User: The target is a DUF4402 domain-containing protein from Flavobacteriaceae.

Target sequence: MTLKIVNSKRPFHTLKIFIAALLFGASYSYGQPSLPTRSIEVTATQALQFGTFALTGAAGGSVVVGYDGSRAATGSIAILGISPYAQPAIFEVKLLQGRNVHLDFSPTTTLQGSDGGSLILHIGPTEKGTNGAFFSTNNNREFTTLLRVGGTLDIPGNAIPGTYTGTFFITFNQE

Starting minibinder sequence: SKKVKIKVSRKAEFLLIGGLSEKEVEELNKFIEENKDNLEAIAEYLNKLLPDEYVEVEEEDEAQ

Modelled complex:
């Protein structure tokens, strides 16, 4: 799933795109290189997946997936070694001008169970920090910066079995 | 507020299976390791452990 937002003003103010051509020395290119988009593009390329767990007792427990791909369970939760496997979410962030990006997101969202029930997902931390974190990218040329995002689930011992799904959002603010 | 603002969504998910003892989890993980390529066998094993739940194999293949 890909979401792109293009924010540009009128034409000549948009860009002297020959800068990209000059970077390539592209006198031999009959098609100009694809010009950079305006300011920021973000593509969500990987879902946040916690994997498969079993409840082993009435106390419940917690599951953490780190942005580094680590997974840990505590309490009466056991990790099962079947697919789908745990993975952090990944967002690809492209900046044309090497600007600072400020992250803004709700710390929680709700996951809905296939057989009823709901659970709270605690979003983050990301590899760039928690809500309110900043990062920057190189302004010499367009490039992709990855943002990996982990999360934490608190699962009560009476949670209804099933597949839990939901959606979370990250707002990227270019300054 | 901010000059440029992009809100991007992403899916989050997991599968919860109920009611296994720690010993049953150990045996299940061993069975899974021995039968990694046979999701149908794993689903059948789980259905025997969890008579009040129903486990199916999804049609979609794993990511490569």
């Amino acid at each position: 799933m890909t979401l792109k937002i293009v924010n540009s003003k009128r034409p000549f103010h948009t860009l002297k795109i020959f800068i990209a051509a000059l970077l390539f020395g592209a006198s031999y290119s009959y098609g100009q290189p694809s010009l950079p988009t305006r300011s920021i593009e973000v593509t969500a390329t990987q879902a946040l997946q916690f994997g498969t767990f079993a409840l082993t007792g009435a106390a419940g427990g917690s599951v953490v997936v780190g942005y580094d791909g680590s997974r840990a369970a505590t309490g009466s939760i056991a990790i099962l070694g079947i697919s789908p496997y745990a993975q952090p979410a990944i967002f690809e962030v492209k900046l044309l001008q090497g600007r600072n990006v400020h992250l803004d997101f709700s710390p929680t969202t709700t996951l809905q169970g296939s057989d009823g029930g709901s659970l709270i997902l605690h979003i983050g931390p990301t590899e760039k920090g928690t809500n309110g974190a900043f990062f920057s990218t190189n302004n010499n040329r367009e490039f992709t910066t990855l943002l990996r995002v982990g999360g934490t689930l608190d699962i009560p011992g009476n949670a209804i079995p099933g597949t839990y799904t939901g959606t979370f959002f990250i707002t990227f603010n270019q300054e | 507020s901010k000059k440029v603002k992009i809100k991007v969504s992403r899916k989050a998910e997991f599968l919860l299976i109920g009611g296994l003892s720690e010993k049953e989890v150990e045996e299940l993980n061993k069975f899974i390791e021995e039968n990694k390529d046979n999701l149908e066998a794993i689903a059948e094993y789980l259905n025997k452990l969890l008579p009040d739940e129903y486990v199916e194999v999804e049609e979609e293949d794993e990511a490569q």

Model: All structures and binding effects here are computed rather than measured, with a model scoring each interface.

User: What does I6L+R10L+F14Y do to the starting binder?

Model: All three sit on the binder's first strand. Ile6 touches target Ile40 and Val42, Arg10 lies against target Phe91 and Phe168 and hydrogen-bonds to the Gln46 backbone, and Phe14 sits among target Phe50, Leu119, Leu153 and Tyr164. The variant is a poorer predicted binder, with no reliable pose. Losing arginine's hydrogen bond or burying a hydroxyl could be responsible.

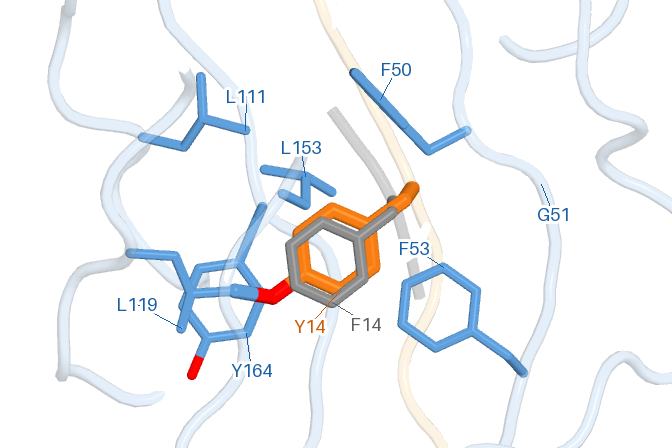
F14Y near target Phe50, Leu153 and Tyr164, with the old side chain gray, the new one orange and target residues blue. Dashes in these pictures mark polar contacts in a single prediction; the text follows the consensus of the predictions, so the two can differ.

User: What about E59P?

Model: Binder Glu59 lies in a loop with no lasting target contact. The swap is predicted to be tolerated, and the starting design remains the incumbent. Proline makes no steady contact either, which probably explains the indifference.

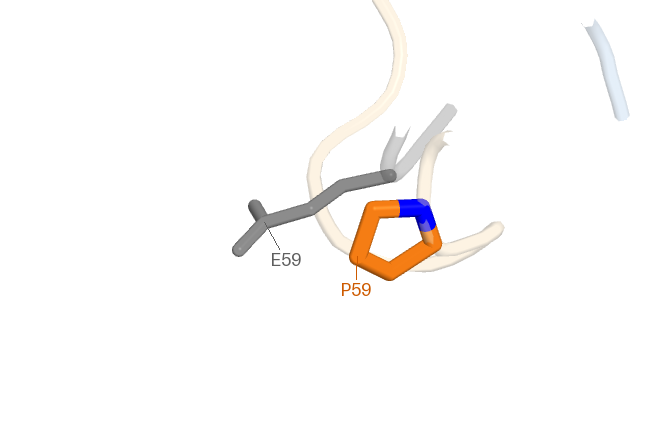
E59P, with no target residue close enough to draw.

User: And S9Y+A12Y?

Model: On the binder's first strand, Ser9 touches target Phe169, while Ala12 tucks against target Leu48 and Phe168. Predicted affinity decreases, and the binder's placement becomes uncertain. Tyrosine may be too large for alanine's space, though neither swap is isolated.

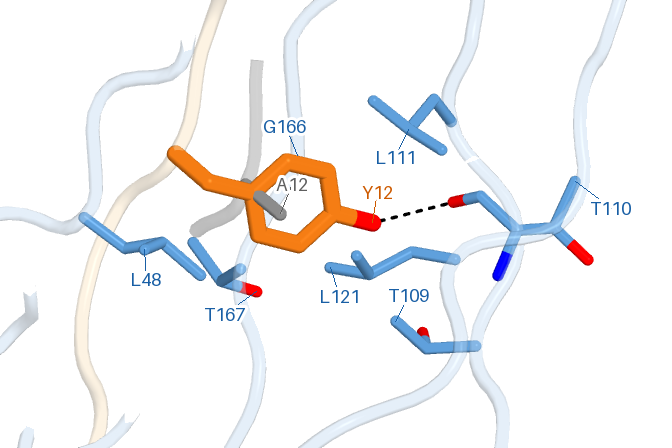
A12Y near target Leu48, Leu111 and Leu121.

User: How does F14H+V25D fare?

Model: Binder Phe14 occupies the hydrophobic pocket around target Leu119 and Tyr164, and Val25, on the binder's first helix, rests on target Ala78. The pair is predicted to be damaging. No dependable pose emerges, plausibly because both swaps bring polar groups to nonpolar surfaces, where shedding water is costly.

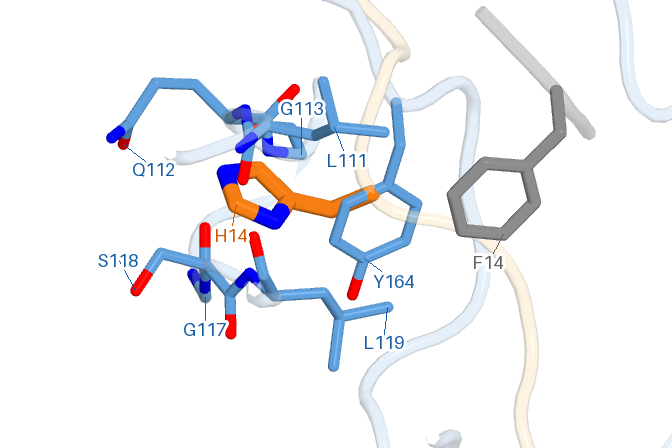
F14H laid onto the incumbent's pose, near target Leu111, Leu119 and Tyr164.

User: What happens with I6L+L20H+N29W?

Model: Binder Ile6 meets target Ile40 and Val42, loop residue Leu20 touches target Ala54, and helical Asn29 hydrogen-bonds to the backbone of target Ile79 and Gly81. This variant is inferior by the score. It lacks a trustworthy pose, so the cause is unclear, although tryptophan is unlikely to reproduce asparagine's hydrogen bonds.

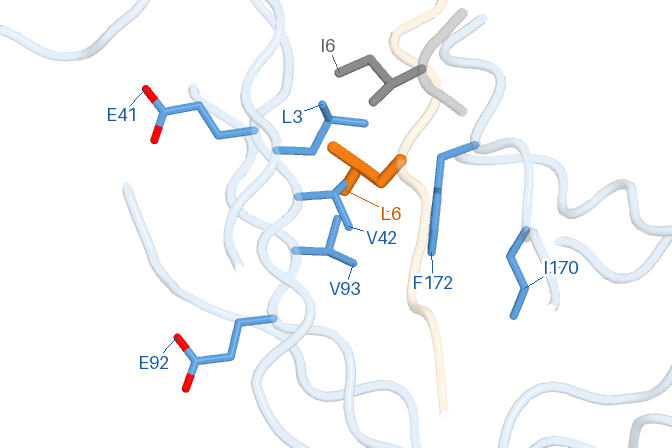
I6L laid onto the incumbent's pose, near target Val42, Val93 and Phe172.

User: And V4S+E13T?

Model: In the binder's first strand, Val4 touches target Ile40, and Glu13 hydrogen-bonds to target Gln49. Predicted affinity is about the same, so neither swap is kept. The pose shifts, Ser4 hydrogen-bonds to target Ser39, and Thr13 gives up the Gln49 bond. Both positions retain their backbone pairing, which may matter more here than their side chains.

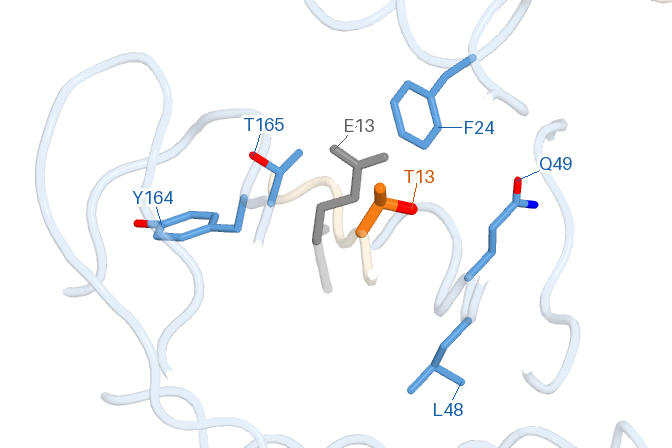
E13T near target Leu48, Gln49 and Thr165.

User: What about A12S+E13F+I17W?

Model: Binder Ala12 faces target Leu48 and Phe168, Glu13 bonds to target Gln49, and loop residue Ile17 contacts target Ala54 and Leu80. The variant is expected to be a weaker binder and cannot be placed with confidence. A hydroxyl in a nonpolar spot or crowding by tryptophan might contribute.

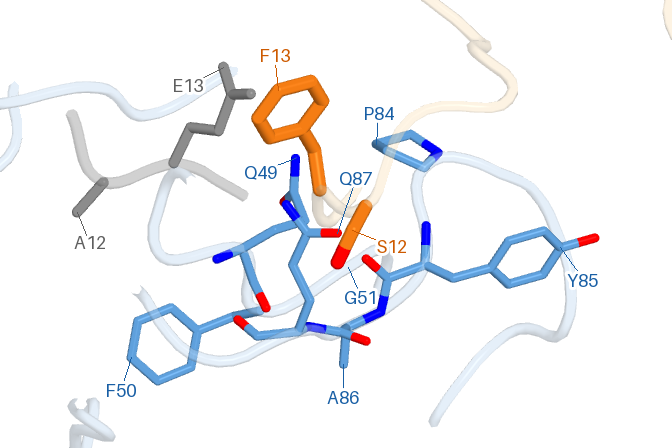
A12S+E13F laid onto the incumbent's pose, near target Gln49, Phe50 and Pro84.

User: What does I6S+G18L do?

Model: Binder Ile6 leans on target Ile40 and Val42, while Gly18, in the loop, only grazes target Leu55 and Pro161. Predicted affinity decreases, and the pose is unresolved. Serine offers less hydrophobic surface, and leucine may restrict a turn that glycine allows.

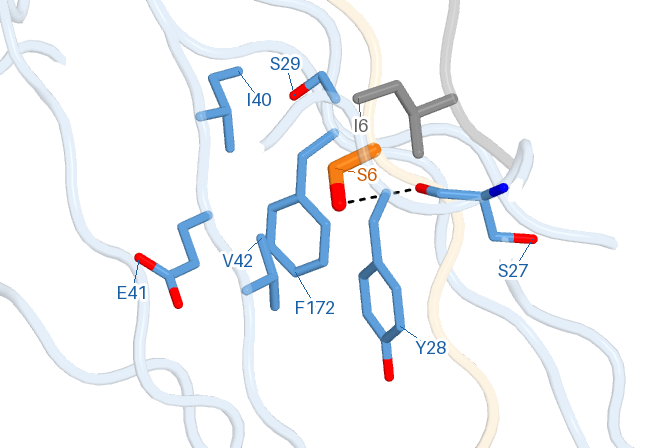
I6S near target Ile40, Val42 and Phe172.

User: And K5R?

Model: Lys5, on the binder's first strand, lies against target Thr171 and Asn173. The variant is level by the score and is not adopted. Arginine adds a hydrogen bond to Asn173, but such a bond may do little more than replace one with water.

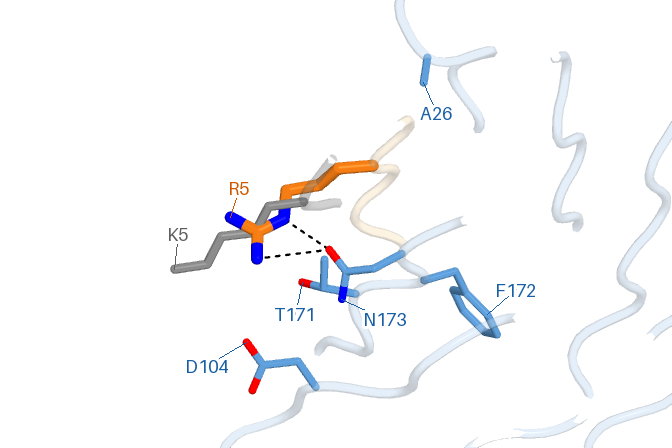
K5R near target Thr171 and Asn173.

User: How about V8I+F14A+A63D?

Model: Binder Val8, on the first strand, touches target Val42, Phe91 and Phe172. Phe14 fills its hydrophobic pocket, and Ala63, in the binder's tail, has no steady partner. This is a better predicted binder and becomes the incumbent.

The pose shifts. Ile8 keeps valine's partners and also reaches target Ser27, Thr43 and Ala44. Ala14 touches target Phe53 and keeps its backbone pairing with Tyr164, while binder Asp63 stays free. Fuller packing at position 8 or an easier fit of the strand at 14 could explain the gain, but no single swap can be credited.

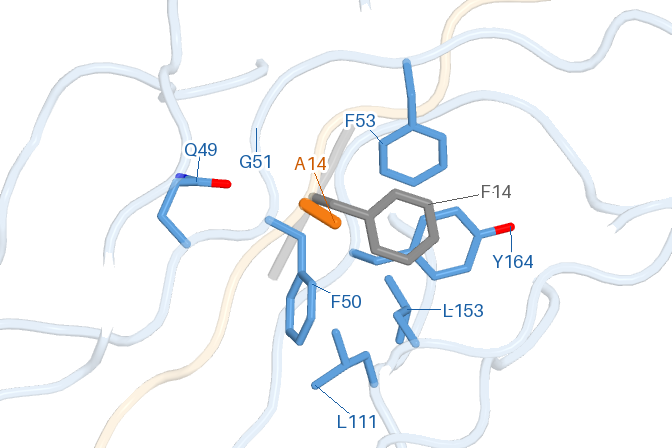
F14A near target Phe50, Phe53 and Tyr164.

User: What does E40P do to that incumbent?

Model: Glu40, on the binder's second helix, makes no persistent target contact. Predicted affinity is essentially unchanged, and the swap is left behind. Proline also stays off the interface. It often disrupts helices, but no cost is evident here.

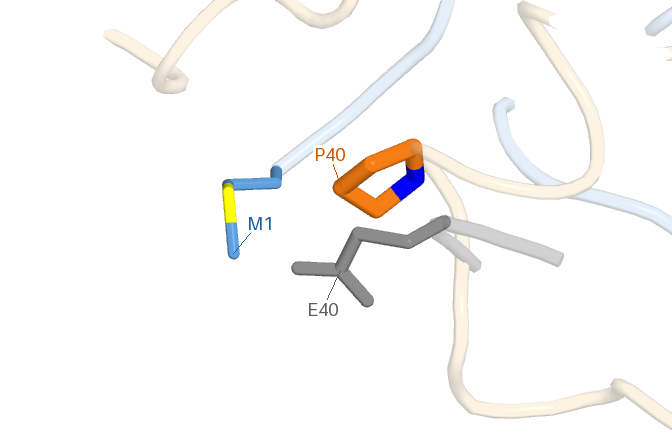
E40P near target Met1.

User: And R10L+K11G+A14Y?

Model: Binder Arg10 hydrogen-bonds to the backbone of target Ala44 and Gln46, Lys11 pairs with the backbone of target Leu48, and Ala14 touches target Phe53. The combination is predicted to be severely damaging, leaving no credible pose. Leucine cannot make arginine's side-chain bonds, glycine may loosen the strand, and tyrosine may fit the pocket badly.

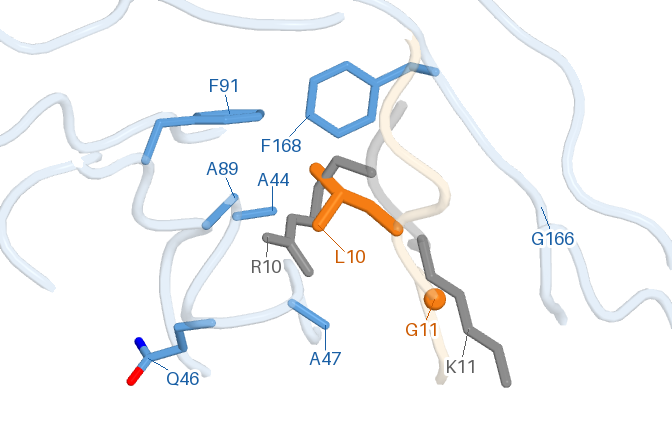
R10L+K11G near target Ala44, Gln46, Phe91 and Phe168.

User: What about A14L+E40M?

Model: Binder Ala14 sits against target Phe53, and binder Glu40 has no regular partner. Predicted affinity decreases sharply, and the placement is unreliable. Since position 40 accepts proline, suspicion falls on Leu14. Size alone is an incomplete explanation, because the starting design accommodates phenylalanine there. Leucine's shape may suit the shifted pose poorly.

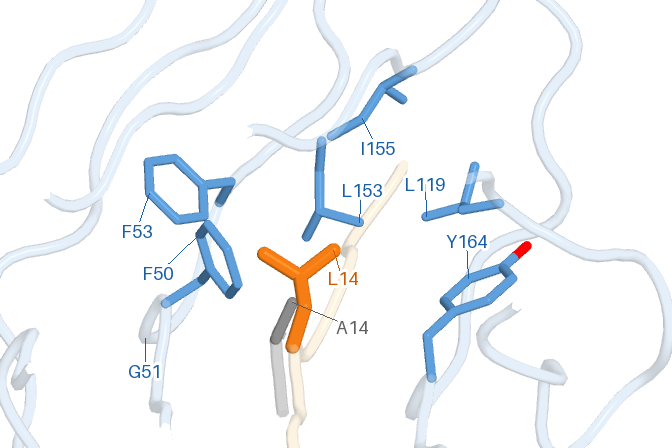
A14L near target Phe50, Phe53 and Leu153.

User: How does L20E+E22N+E58K fare?

Model: Binder Leu20 touches target Ala54, and helical Glu22 brushes target Thr56. Glu58, on the binder's second strand, pairs with the backbone of target Thr2 and lies against target Lys4. The variant is far inferior by the score, with no convincing pose. Possible causes are a charge replacing a nonpolar contact at 20, and repulsion between the new lysine and target Lys4.

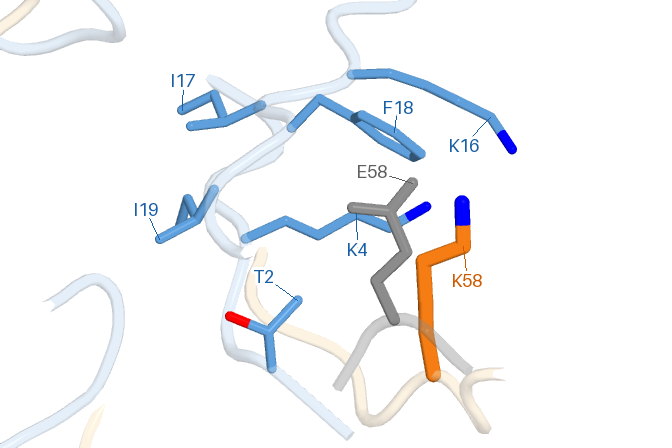
E58K laid onto the incumbent's pose, near target Thr2 and Lys4.

User: And V4T+E13F+E40V?

Model: Binder Val4 contacts target Ile40, Glu13 hydrogen-bonds to target Gln49, and Glu40 is off the interface. A weaker binder is expected. Thr4 keeps valine's contacts and Val40 remains free. Phe13 holds its backbone pairing and lies against target Gln49, Pro84 and Thr165, but the hydrogen bonds to Gln49 from binder positions 13 and 14 disappear. The earlier variant with Thr13 loses glutamate's bond without penalty, so the bulky ring or the lost bond from Ala14 seems a likelier cause.

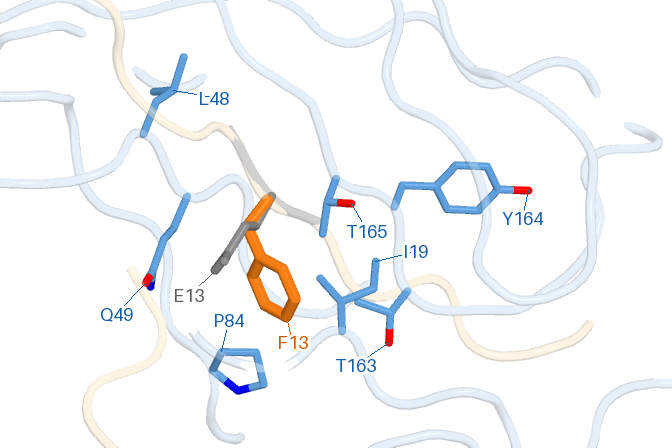
E13F near target Gln49, Pro84 and Thr165.

User: What does Y54F do?

Model: Tyr54, on the binder's second strand, pairs with the backbone of target Val6. The swap is predicted to be tolerated, and the incumbent stays. Phe54 rests against Val6 without that backbone bond, and the even outcome suggests that the hydroxyl contributes little.

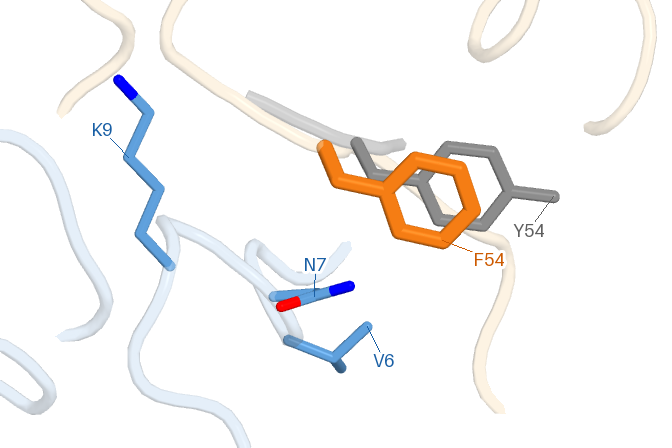
Y54F near target Val6, Asn7 and Lys9.

User: What about A14Y+L15N?

Model: Binder Ala14 touches target Phe53. Its neighbor Leu15 contacts target Ile5, Thr52 and Pro84 and pairs with the backbone of Gly51 and Phe53. This is a much poorer predicted binder, whose position cannot be settled. Asparagine probably sacrifices hydrophobic packing. Every variant carrying Tyr14 also loses ground, though always alongside other swaps.

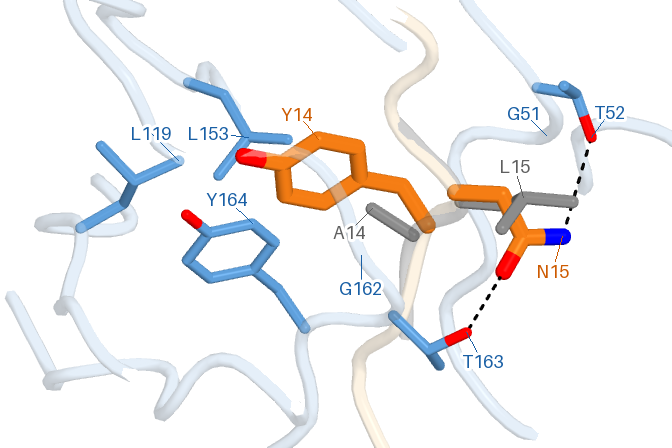
A14Y+L15N near target Thr52, Leu153 and Tyr164.

User: And L16Y?

Model: Leu16 ends the binder's first strand, among target Phe53, Ala54, Leu55, Ala159, Pro161 and Tyr164. Predicted affinity increases, making this variant the incumbent. Tyr16 keeps those partners and adds target Ile160, probably because its ring covers more of this largely nonpolar patch. Elsewhere, binder Gly18 gains a backbone bond with target Leu55, and Ile6 and Ile8 reach target Val93, while Arg10 loses some contacts.

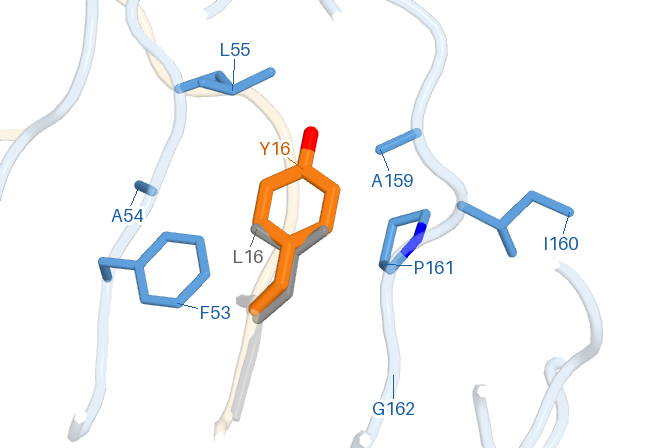
L16Y near target Phe53, Leu55, Ile160 and Pro161.

User: How about G19K+V55F?

Model: Gly19, in the binder's loop, scarcely reaches target Leu55, and Val55, on its second strand, touches target Leu3. The pair is predicted to be advantageous and is carried forward. Lys19 hydrogen-bonds to the backbone of target Gly157, and Phe55 spans target Leu3 and Ile5. Either addition, or both, may outweigh the losses, which include a salt bridge between binder Glu56 and target Lys4.

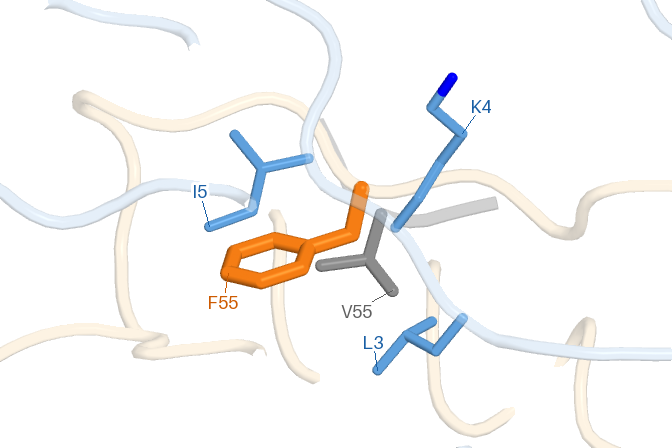
V55F near target Leu3, Lys4 and Ile5.

User: Which design is best overall?

Model: The incumbent, carrying V8I+F14A+L16Y+G19K+V55F+A63D, is a far better predicted binder than the start, and its interface is modelled with confidence.

Final sequence: SKKVKIKISRKAEALYIGKLSEKEVEELNKFIEENKDNLEAIAEYLNKLLPDEYFEVEEEDEDQ

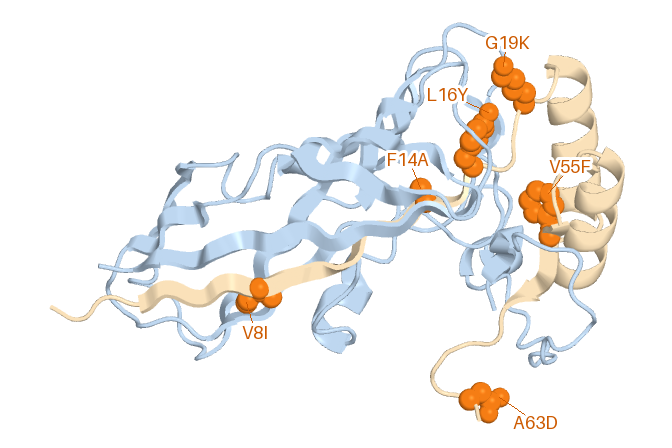
The final complex, with the target pale blue, the binder pale orange and side chains that differ from the start as orange spheres.

User: What does this target want from a binder?

Model: The predictions favor a long strand, binder residues 4 to 16, whose backbone pairs with target Gly162 through Gln174 on one side and Leu48 through Phe53 on the other. A second binder strand pairs with target Thr2, Lys4 and Val6.

Along the long strand, they favor branched hydrophobic residues at 6 and 8 against target Val93, arginine at 10 beside target Phe91 and Phe168, alanine at 12 and 14, leucine at 15 and tyrosine at 16. Only Tyr16 has its benefit isolated by a single swap. Beyond that strand, the favored design has lysine at 19 reaching the target backbone, an aromatic ring at 55 over target Leu3 and Ile5, and nonpolar residues at 17, 20 and 25 covering target Ala54, Ala78 and Leu80. Binder positions 4, 5, 40, 54 and 59 each accept some change.

The predictions argue against bulk at 12, phenylalanine at 13, tyrosine, histidine or leucine at 14, leucine in place of Arg10, and polar replacements at 6, 15, 20 or 25. Each of these warnings is inferred from variants with several swaps.